# Editing an antibody Fv against a putative 2-iminobutanoate/2-iminopropanoate deaminase

Target sequence: MVFLSGCIPLVPETMKVIEGGIEEQTRQAFRNFQAVLKASGCTTNDVVKTTVFLQSLGDFGKVNEIYAEIFGEHKPARSCVEVAKLPLGVLFEIEGIAVRK

Starting antibody Fv: VH: EVQLQESGPSLVKPSQTLSLTCSVTGDSDTGPIWSWIRKFPGNKLEYMGYIFSEASIGYHPSLKSRISITRDTSKNQYYLQLNSVTTEDTATYYCARNIMDYWGQGTSVTVSS VL: DIVLTQSPATLSVTPGDSVSLSCRASQSISDYLHWYQQKSHESPRLLIKYASTLASGIPSRFSGSGSGTDFTLSINSVETEDFGMYFCQQLRRFPFTFGGGTKLEIK

In silico complex, binder last:
């Protein structure tokens, strides 16, 4: 069982939050999430649970489109929570649980 | 193509529980957040709360002690329960998809003895 | 809770006039503001998303502007079908509060 701690929209090369709004931030956070999955010998198809944290649930529609694109036909169990504050003032954070073969 | 229809009693007595149903038809689960909103006499709107899943529910702080929002995914229905109503709960009640691109037609509820 | 103040409460115009409706937030909400129209005996209809993005199927005579605390809905050349109530809503922080509305009526 692999526990993926929160991935935020940090650009690995600069260690700064990616420029742009929720769409850009969501995609960068997912790139980071997929990189951690790969380093752990997993793919998005191995993910069994996600928790999505949003600065504002008003962004859910945009986030959900990207989320569905990333997971495709695989549908892990999902929680989605609006929070008062995220690290570095980001708009999106994702954590998850994956299972290796 | 998504259609939302509110149903329930049009008259409720004070101190009783108001129970409303939102029935969803049409094929789409791309926006799984479902909202309840009410419009008071005098055209004031109040966002009452939302449900995403049983673990992801939000209630307006002023309603927190008497509101419950639940769902039955097998029936594609979403429910509003408001306990201990008073005449000040008289309003038109709407369900809506997401925040808030489709609204139901609304159902008028009067709280009166 | 974030309070939205809409002004004026009522706006009386002749078809063909251009109008602006104001929505002011009690704290910054960035661009997290939607505008809705509600005609008599109808459900609310989404007009503008995120302060300035026109919703699908909405005529181009509607536009939105602003960010932070001050927002404007503009209608260029009002048509008879535009009379009714207009509401703003903030989506920055739950609960997603509404403004008190502006009634657009025929002069």
């Amino acid at each position: 069982m692999v526990f993926l701690s929160g991935c935020i929209p940090l650009v690995p090369e600069t260690m700064k939050v990616i420029e742009g709004g929720i769409e850009e931030q969501t995609r960068q956070a997912f790139r980071n999430f997929q990189a951690v999955l790969k380093a752990s010998g997993c793919t998005t198809n191995d993910v069994v649970k996600t928790t999505v944290f949003l600065q504002s649930l008003g962004d859910f529609g945009k986030v959900n489109e990207i989320y569905a694109e990333i997971f495709g036909e695989h549908k892990p169990a999902r929680s989605c929570v609006e929070v008062a504050k995220l690290p570095l003032g980001v708009l999106f954070e994702i954590e998850g649980i994956a299972v290796r073969k | 193509e998504v259609q939302l229809q509110e149903s329930g009693p049009s008259l409720v007595k004070p101190s009783q529980t108001l129970s409303l149903t939102c029935s969803v038809t049409g094929d789409s689960d791309t926006g799984p957040i479902w909202s309840w909103i009410r419009k008071f006499p005098g055209n004031k709107l109040e966002y009452m709360g939302y449900i995403f899943s049983e673990a992801s529910i939000g209630y307006h702080p002023s309603l927190k002690s008497r509101i419950s929002i639940t769902r039955d995914t097998s029936k594609n229905q979403y429910y509003l329960q408001l306990n201990s109503v008073t005449t000040e709960d008289t309003a038109t009640y709407y369900c809506a998809r997401n925040i808030m691109d489709y609204w139901g037609q609304g159902t008028s509820v009067t709280v009166s003895s | 809770d974030i309070v939205l103040t809409q002004s004026p409460a009522t706006l009386s115009v002749t078809p063909g006039d251009s109008v602006s409706l104001s929505c002011r937030a009690s704290q910054s909400i960035s661009d997290y503001l939607h505008w809705y129209q509600q005609k008599s005996h109808e459900s609310p209809r989404l007009l503008i998303k995120y302060a300035s993005t026109l919703a699908s199927g909405i005529p181009s005579r509607f536009s939105g502007s602003g960010s932070g605390t001050d927002f404007t809905l503009s209608i260029n050349s009002v048509e008879t079908e535009d009379f009714g109530m207009y509401f703003c809503q903030q989506l920055r922080r739950f609960p997603f509060t509404f403004g008190g509305g502006t009634k657009l009526e025929i002069k």

The site on the target, a putative 2-iminobutanoate/2-iminopropanoate deaminase, combined a largely helical stretch from Ser56 to Asn64 with a strand from Arg78 to Glu82. The heavy chain covered target Phe60 and much of the strand, the light chain met target Ser56, Gly58, Asp59, Lys62 and Glu82, and both touched target Leu57. Residues are numbered sequentially along each chain.

All structures and binding effects described here were predicted by a model, and experiments might show otherwise.

## 1. Heavy Gly31→Met

Heavy Gly31, in CDR-H1, only grazed target Asn64. With methionine there, the candidate was predicted to bind about as well as the starting design, which remained the reference, meaning the best design so far. The new side chain lay against target Arg78, and heavy Asn98 reached target Phe60, but this added packing apparently counted for little.

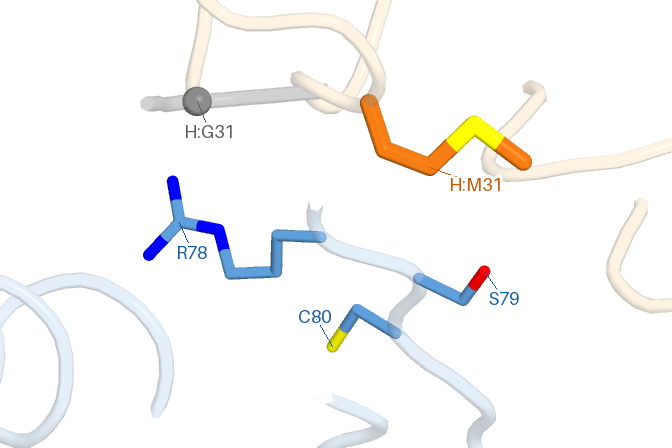
Heavy Gly31→Met near target Arg78, Ser79 and Cys80, with the old binder laid onto the new pose, the old side chain gray, the new one orange and target residues blue. Dashes in these pictures mark polar contacts in a single prediction; the text counts only contacts that most of the models share.

## 2. Light Phe96→Leu

Light Phe96, in CDR-L3, rested on target Leu57. The leucine candidate was level with the reference by the score and was not kept. The smaller side chain had no stable target contact, while light Leu91 gained a backbone hydrogen bond with target Gly58 and light Arg93 met target Glu82. The ring therefore seemed dispensable.

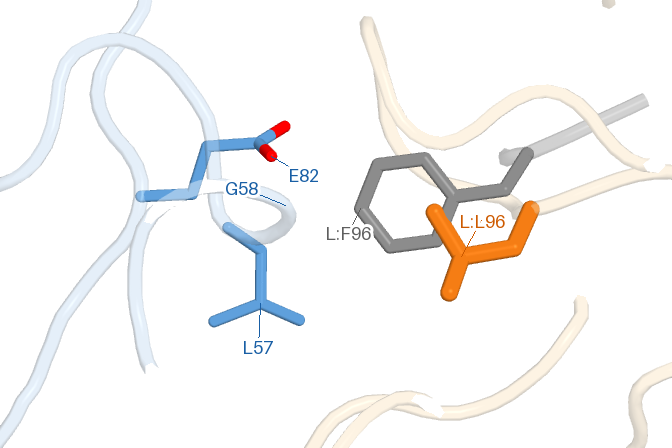
Light Phe96→Leu with target Leu57, Gly58 and Glu82.

## 3. Heavy Ile33→Trp

Tryptophan replaced heavy Ile33, a CDR-H1 residue that touched target Phe60. Predicted binding hardly changed, and the reference stood. The indole spanned target Leu57 and Phe60, and light Tyr32 and Leu91 added contacts with target Gly58. However, heavy Ile99 lost target Leu57, so the larger ring may have mostly redistributed the packing.

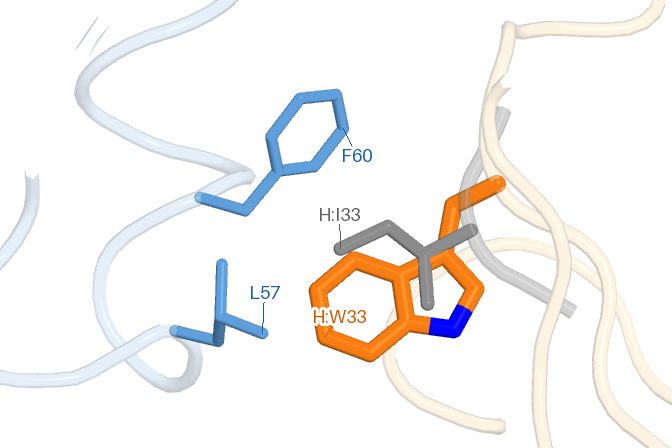
Heavy Ile33→Trp beside target Leu57 and Phe60.

## 4. Heavy Ile33→Gln/Ser56→Asn

Heavy Ile33 lay against target Phe60, and heavy Ser56, in CDR-H2, hydrogen-bonded to the backbone of target Cys80. The candidate with amide side chains at both positions was far inferior by the score and was dropped. It could not be placed reliably on the target. A polar group beside the hydrophobic patch or a disrupted bond to the strand could have been responsible, but the two edits were not separated.

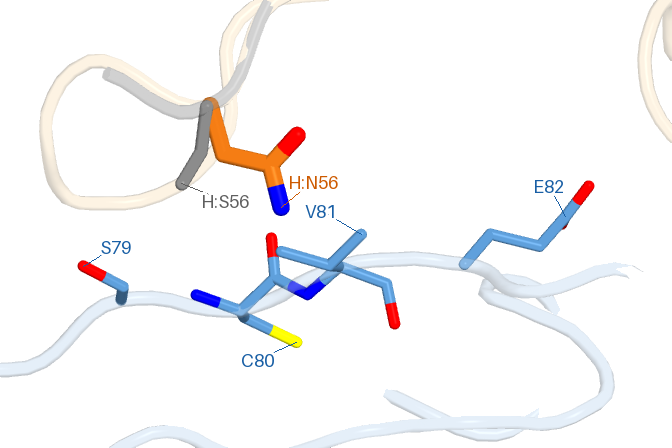
Heavy Ser56→Asn near target Ser79, Cys80, Val81 and Glu82, with the candidate laid onto the earlier design's pose.

## 5. Light Phe94→Leu

Light Phe94, in CDR-L3, used its backbone to hydrogen-bond to target Glu82. Leucine made no appreciable difference by the score and was not adopted. It preserved that bond and also leaned on the glutamate, while heavy Asn98 gained target Phe60 and heavy Ile99 lost target Leu57. A bond made by the main chain probably explained the tolerance for a different side chain.

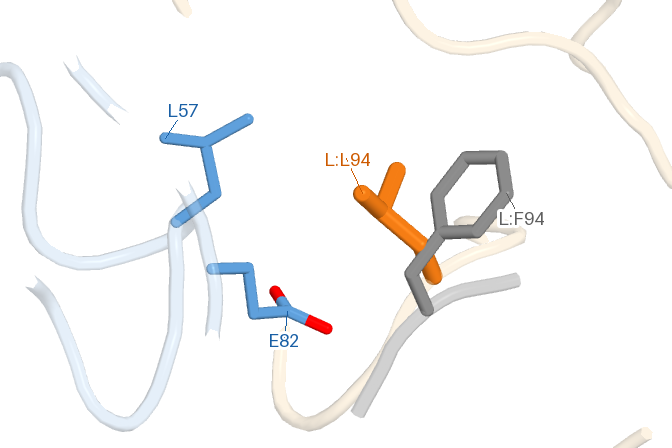
Light Phe94→Leu with target Leu57 and Glu82.

## 6. Light Tyr32→Asp

Light Tyr32, in CDR-L1, covered target Ser56 and Asp59 and hydrogen-bonded to the latter. With aspartate in its place, the candidate was predicted to bind far worse and was discarded. No dependable pose emerged. The edit likely both removed useful ring packing and brought a negative charge close to that of target Asp59.

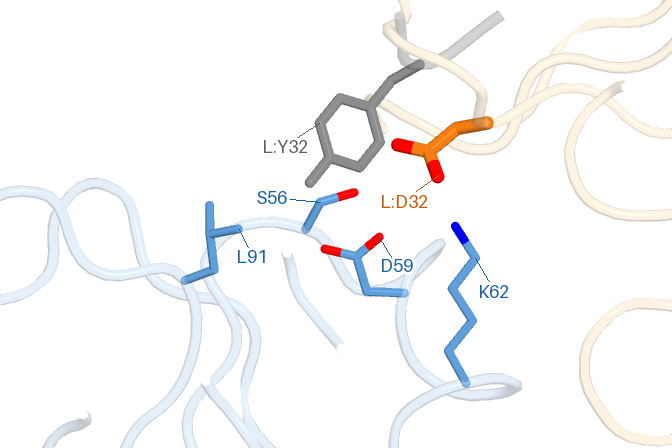
Light Tyr32→Asp with target Ser56, Asp59 and Lys62.

## 7. Light Phe96→Thr

This edit exchanged the light Phe96 ring, which touched target Leu57, for a small polar side chain. The candidate and the reference were comparable by the score, so phenylalanine stayed. Threonine made no lasting contact with the target, again suggesting that the ring contributed little.

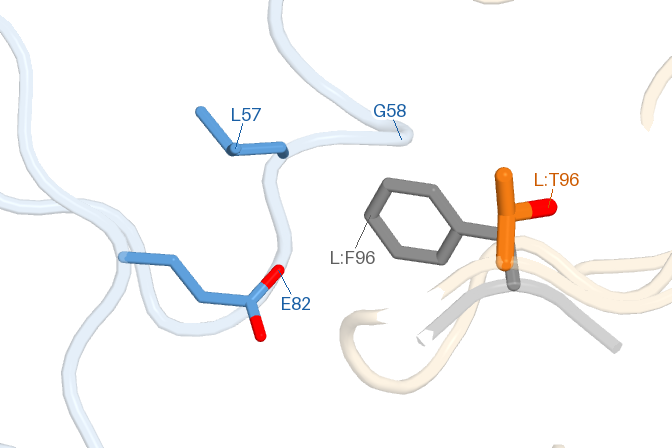
Light Phe96→Thr near target Leu57, Gly58 and Glu82.

## 8. Heavy Gly31→Met/Ala55→Glu

Heavy Gly31 brushed target Asn64, whereas heavy Ala55, in CDR-H2, had no consistent partner. Together the edits were superior by the score, and this candidate became the reference.

Heavy Glu55 formed a salt bridge with target Lys49 and a hydrogen bond to target Ser79, and heavy Met31 lay along target Arg78. Heavy Ser53 also bonded to the backbone of that arginine, and heavy Asn98 met target Phe60. Because the methionine alone had been neutral, the glutamate's pairing with a positive charge was the likelier source of the gain, although the edits may have cooperated.

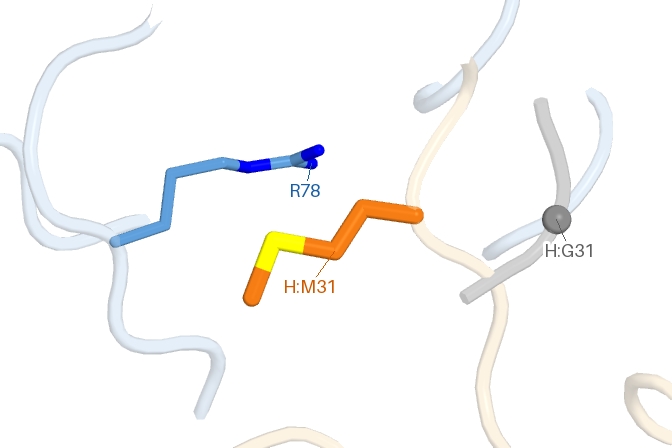
Heavy Gly31→Met beside target Arg78, with the old binder laid onto the new pose.

## 9. Light Phe96→Met

Light Phe96 still rested on target Leu57 in the new reference. The methionine candidate was predicted to bind better, and the edit was carried forward. Unlike leucine and threonine, methionine retained the contact, perhaps because its long, flexible chain could reach the target leucine and fit it more closely than a rigid ring. Those earlier edits had been made with the original heavy chain, however, so the comparison was indirect.

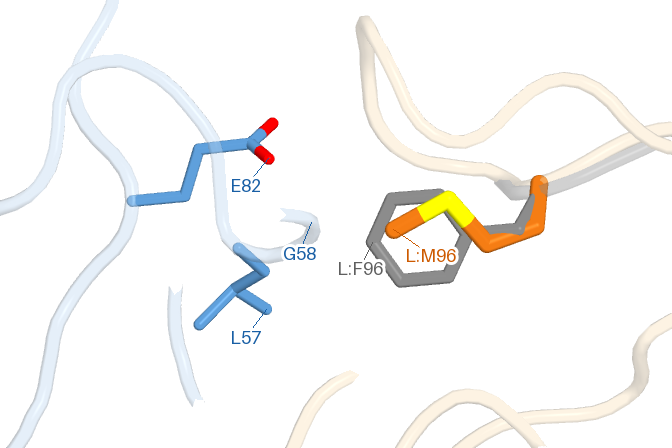
Light Phe96→Met with target Leu57, Gly58 and Glu82.

## 10. Heavy Ile33→Leu

By this stage heavy Ile33 touched both target Leu57 and Phe60. Its isomer leucine proved superior by the score and entered the reference. It had the same two partners, and heavy Met31 recovered a contact with target Arg78 that was missing from the preceding model. Moving the side-chain branch may have eased the fit, though the contacts alone did not clearly explain the gain.

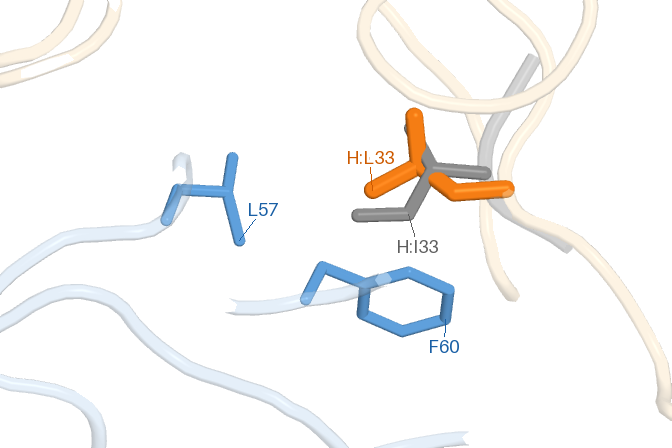
Heavy Ile33→Leu beside target Leu57 and Phe60.

## 11. Heavy Phe52→Tyr/light Arg93→Lys

Heavy Phe52, in CDR-H2, sat among target Phe60, Arg78, Ser79 and Cys80. Light Arg93, in CDR-L3, hydrogen-bonded to the backbone of target Gln55 and formed a salt bridge with target Glu82. Predicted binding was far worse after the two edits, and neither was kept.

The tyrosine still touched target Phe60 and Arg78, hydrogen-bonding to the latter, but no longer met Ser79 or Cys80. The lysine scarcely reached target Glu82, and heavy Met31 and Ser53 lost their contacts with target Arg78. The added hydroxyl may have displaced the ring, and lysine may have been unable to bridge two partners as arginine did. Neither edit was tested alone.

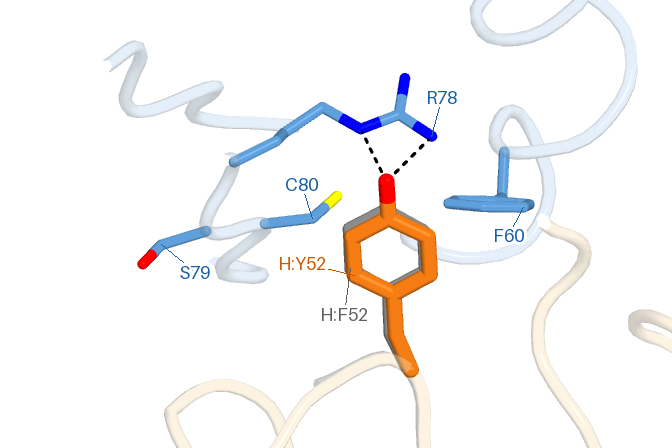
Heavy Phe52→Tyr among target Phe60, Arg78, Ser79 and Cys80.

## 12. Light Tyr32→Leu/Tyr50→Arg

Light Tyr32 engaged target Ser56 and Asp59, while light Tyr50, in CDR-L2, hydrogen-bonded to the backbone of target Gly58 and lay against target Lys62. Replacing both gave a candidate far inferior by the score, leaving the reference unchanged.

The leucine touched only target Gly58, and the arginine formed a salt bridge with target Asp59. Three other contacts disappeared: heavy Leu33 with target Leu57, heavy Ser53 with target Arg78, and light Leu91 with target Ser56. The new charge pair apparently could not make up for the tyrosines' packing and hydrogen bonds.

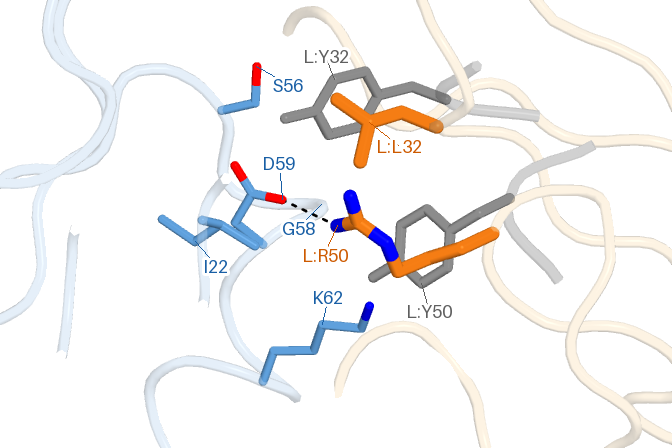
Light Tyr32→Leu/Tyr50→Arg near target Ser56, Gly58, Asp59 and Lys62.

## 13. Light Tyr32→Ala

Here light Tyr32, the partner of target Ser56 and Asp59, was changed on its own. The alanine candidate was predicted to bind much worse and was set aside.

Alanine made no persistent target contact. Light Tyr50 picked up a hydrogen bond to target Asp59, heavy Ile99 shifted from target Leu57 to Gly58, and the bonds from light Leu91 to target Ser56 and heavy Ser53 to target Arg78 were lost. Since alanine is uncharged, losing the tyrosine seemed costly in itself, even without the repulsion suspected for aspartate.

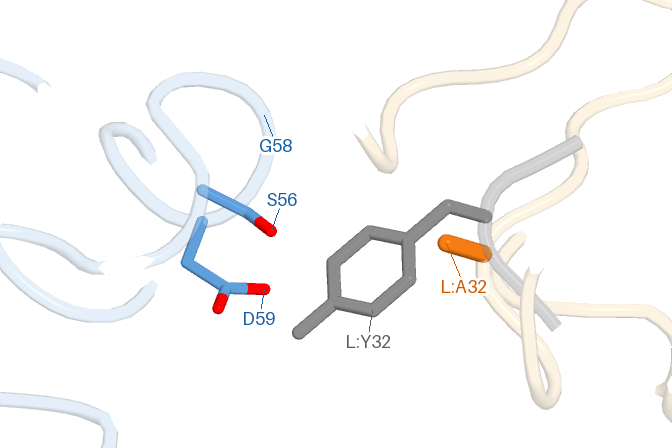
Light Tyr32→Ala with target Ser56, Gly58 and Asp59.

## 14. Heavy Asp29→Gly

Heavy Asp29, in CDR-H1, made only glancing contact with target Lys75. Glycine left predicted binding essentially unchanged and was not retained. It had no steady partner itself, but heavy Met31 and Pro32 settled against target Phe60. Heavy Met31 gave up target Asn64 and Arg78, and heavy Ser53 lost its bond to that arginine. These contacts thus appeared minor or replaceable.

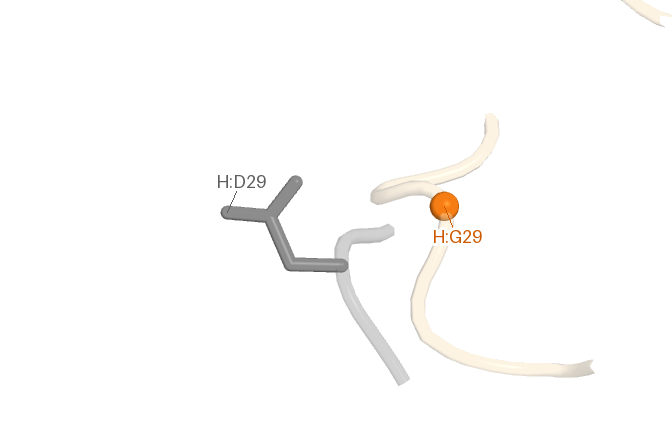
Heavy Asp29→Gly, with no target residue near enough to be drawn.

## 15. Heavy Leu33→Met

Heavy Leu33 bridged target Leu57 and Phe60. By the score, methionine was roughly its equal, so leucine remained. The new side chain touched only target Phe60, which suggested that hydrophobic contact with that ring mattered more here than reaching both residues.

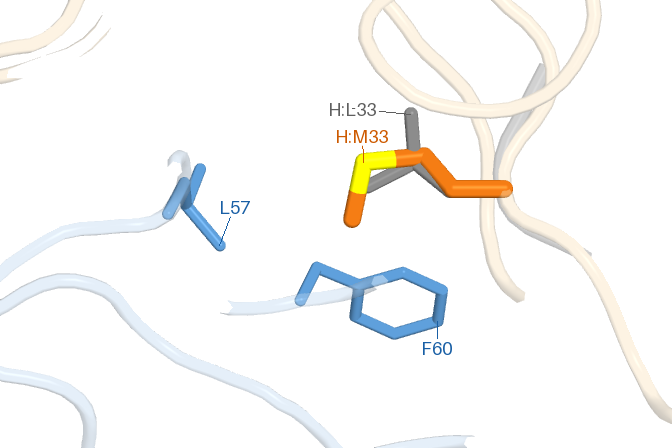
Heavy Leu33→Met beside target Leu57 and Phe60.

## The final design

Candidate 10 was the best overall, carrying heavy Gly31→Met/Ile33→Leu/Ala55→Glu and light Phe96→Met. It was predicted to bind far better than the starting design, and its interface was modelled with confidence.

Final sequence: VH: EVQLQESGPSLVKPSQTLSLTCSVTGDSDTMPLWSWIRKFPGNKLEYMGYIFSEESIGYHPSLKSRISITRDTSKNQYYLQLNSVTTEDTATYYCARNIMDYWGQGTSVTVSS VL: DIVLTQSPATLSVTPGDSVSLSCRASQSISDYLHWYQQKSHESPRLLIKYASTLASGIPSRFSGSGSGTDFTLSINSVETEDFGMYFCQQLRRFPMTFGGGTKLEIK

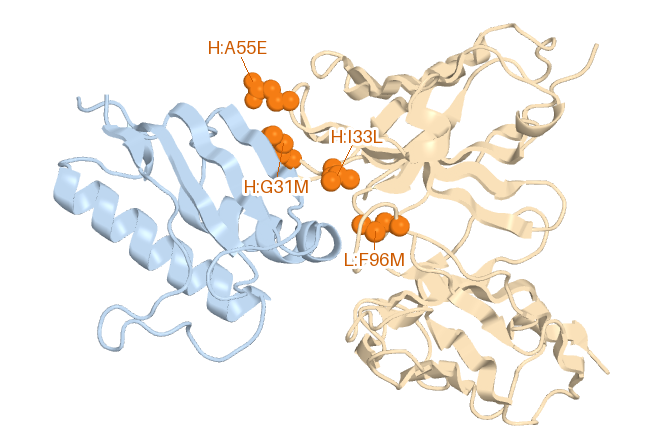
The whole final complex, with the target pale blue, the binder pale orange and side chains that differ from the start as orange spheres.

## What the predictions favored

Over target Leu57 and Phe60, the predictions favored hydrophobic side chains of moderate size: leucine or methionine at heavy 33 and methionine at light 96. Extra bulk at heavy 33 brought no benefit. Beside target Lys49 and Ser79 they favored glutamate at heavy 55, tested only alongside heavy Met31. Heavy Tyr50, Asn98 and Ile99 also lined the hydrophobic patch but were never varied.

The clearest requirement was tyrosine at light 32, facing target Ser56 and Asp59, since every candidate lacking it was predicted to bind far worse. Paired edits gave less direct support for keeping heavy Phe52 and Ser56 against the target strand, light Tyr50 against target Gly58 and Lys62, and light Arg93 between target Gln55 and Glu82. Heavy 29 and light 94 each tolerated the one replacement tried.

The predictions argued against small or acidic side chains at light 32 and, less certainly, a polar one at heavy 33. They also argued against assuming that conservative edits are safe where a residue already serves several target partners.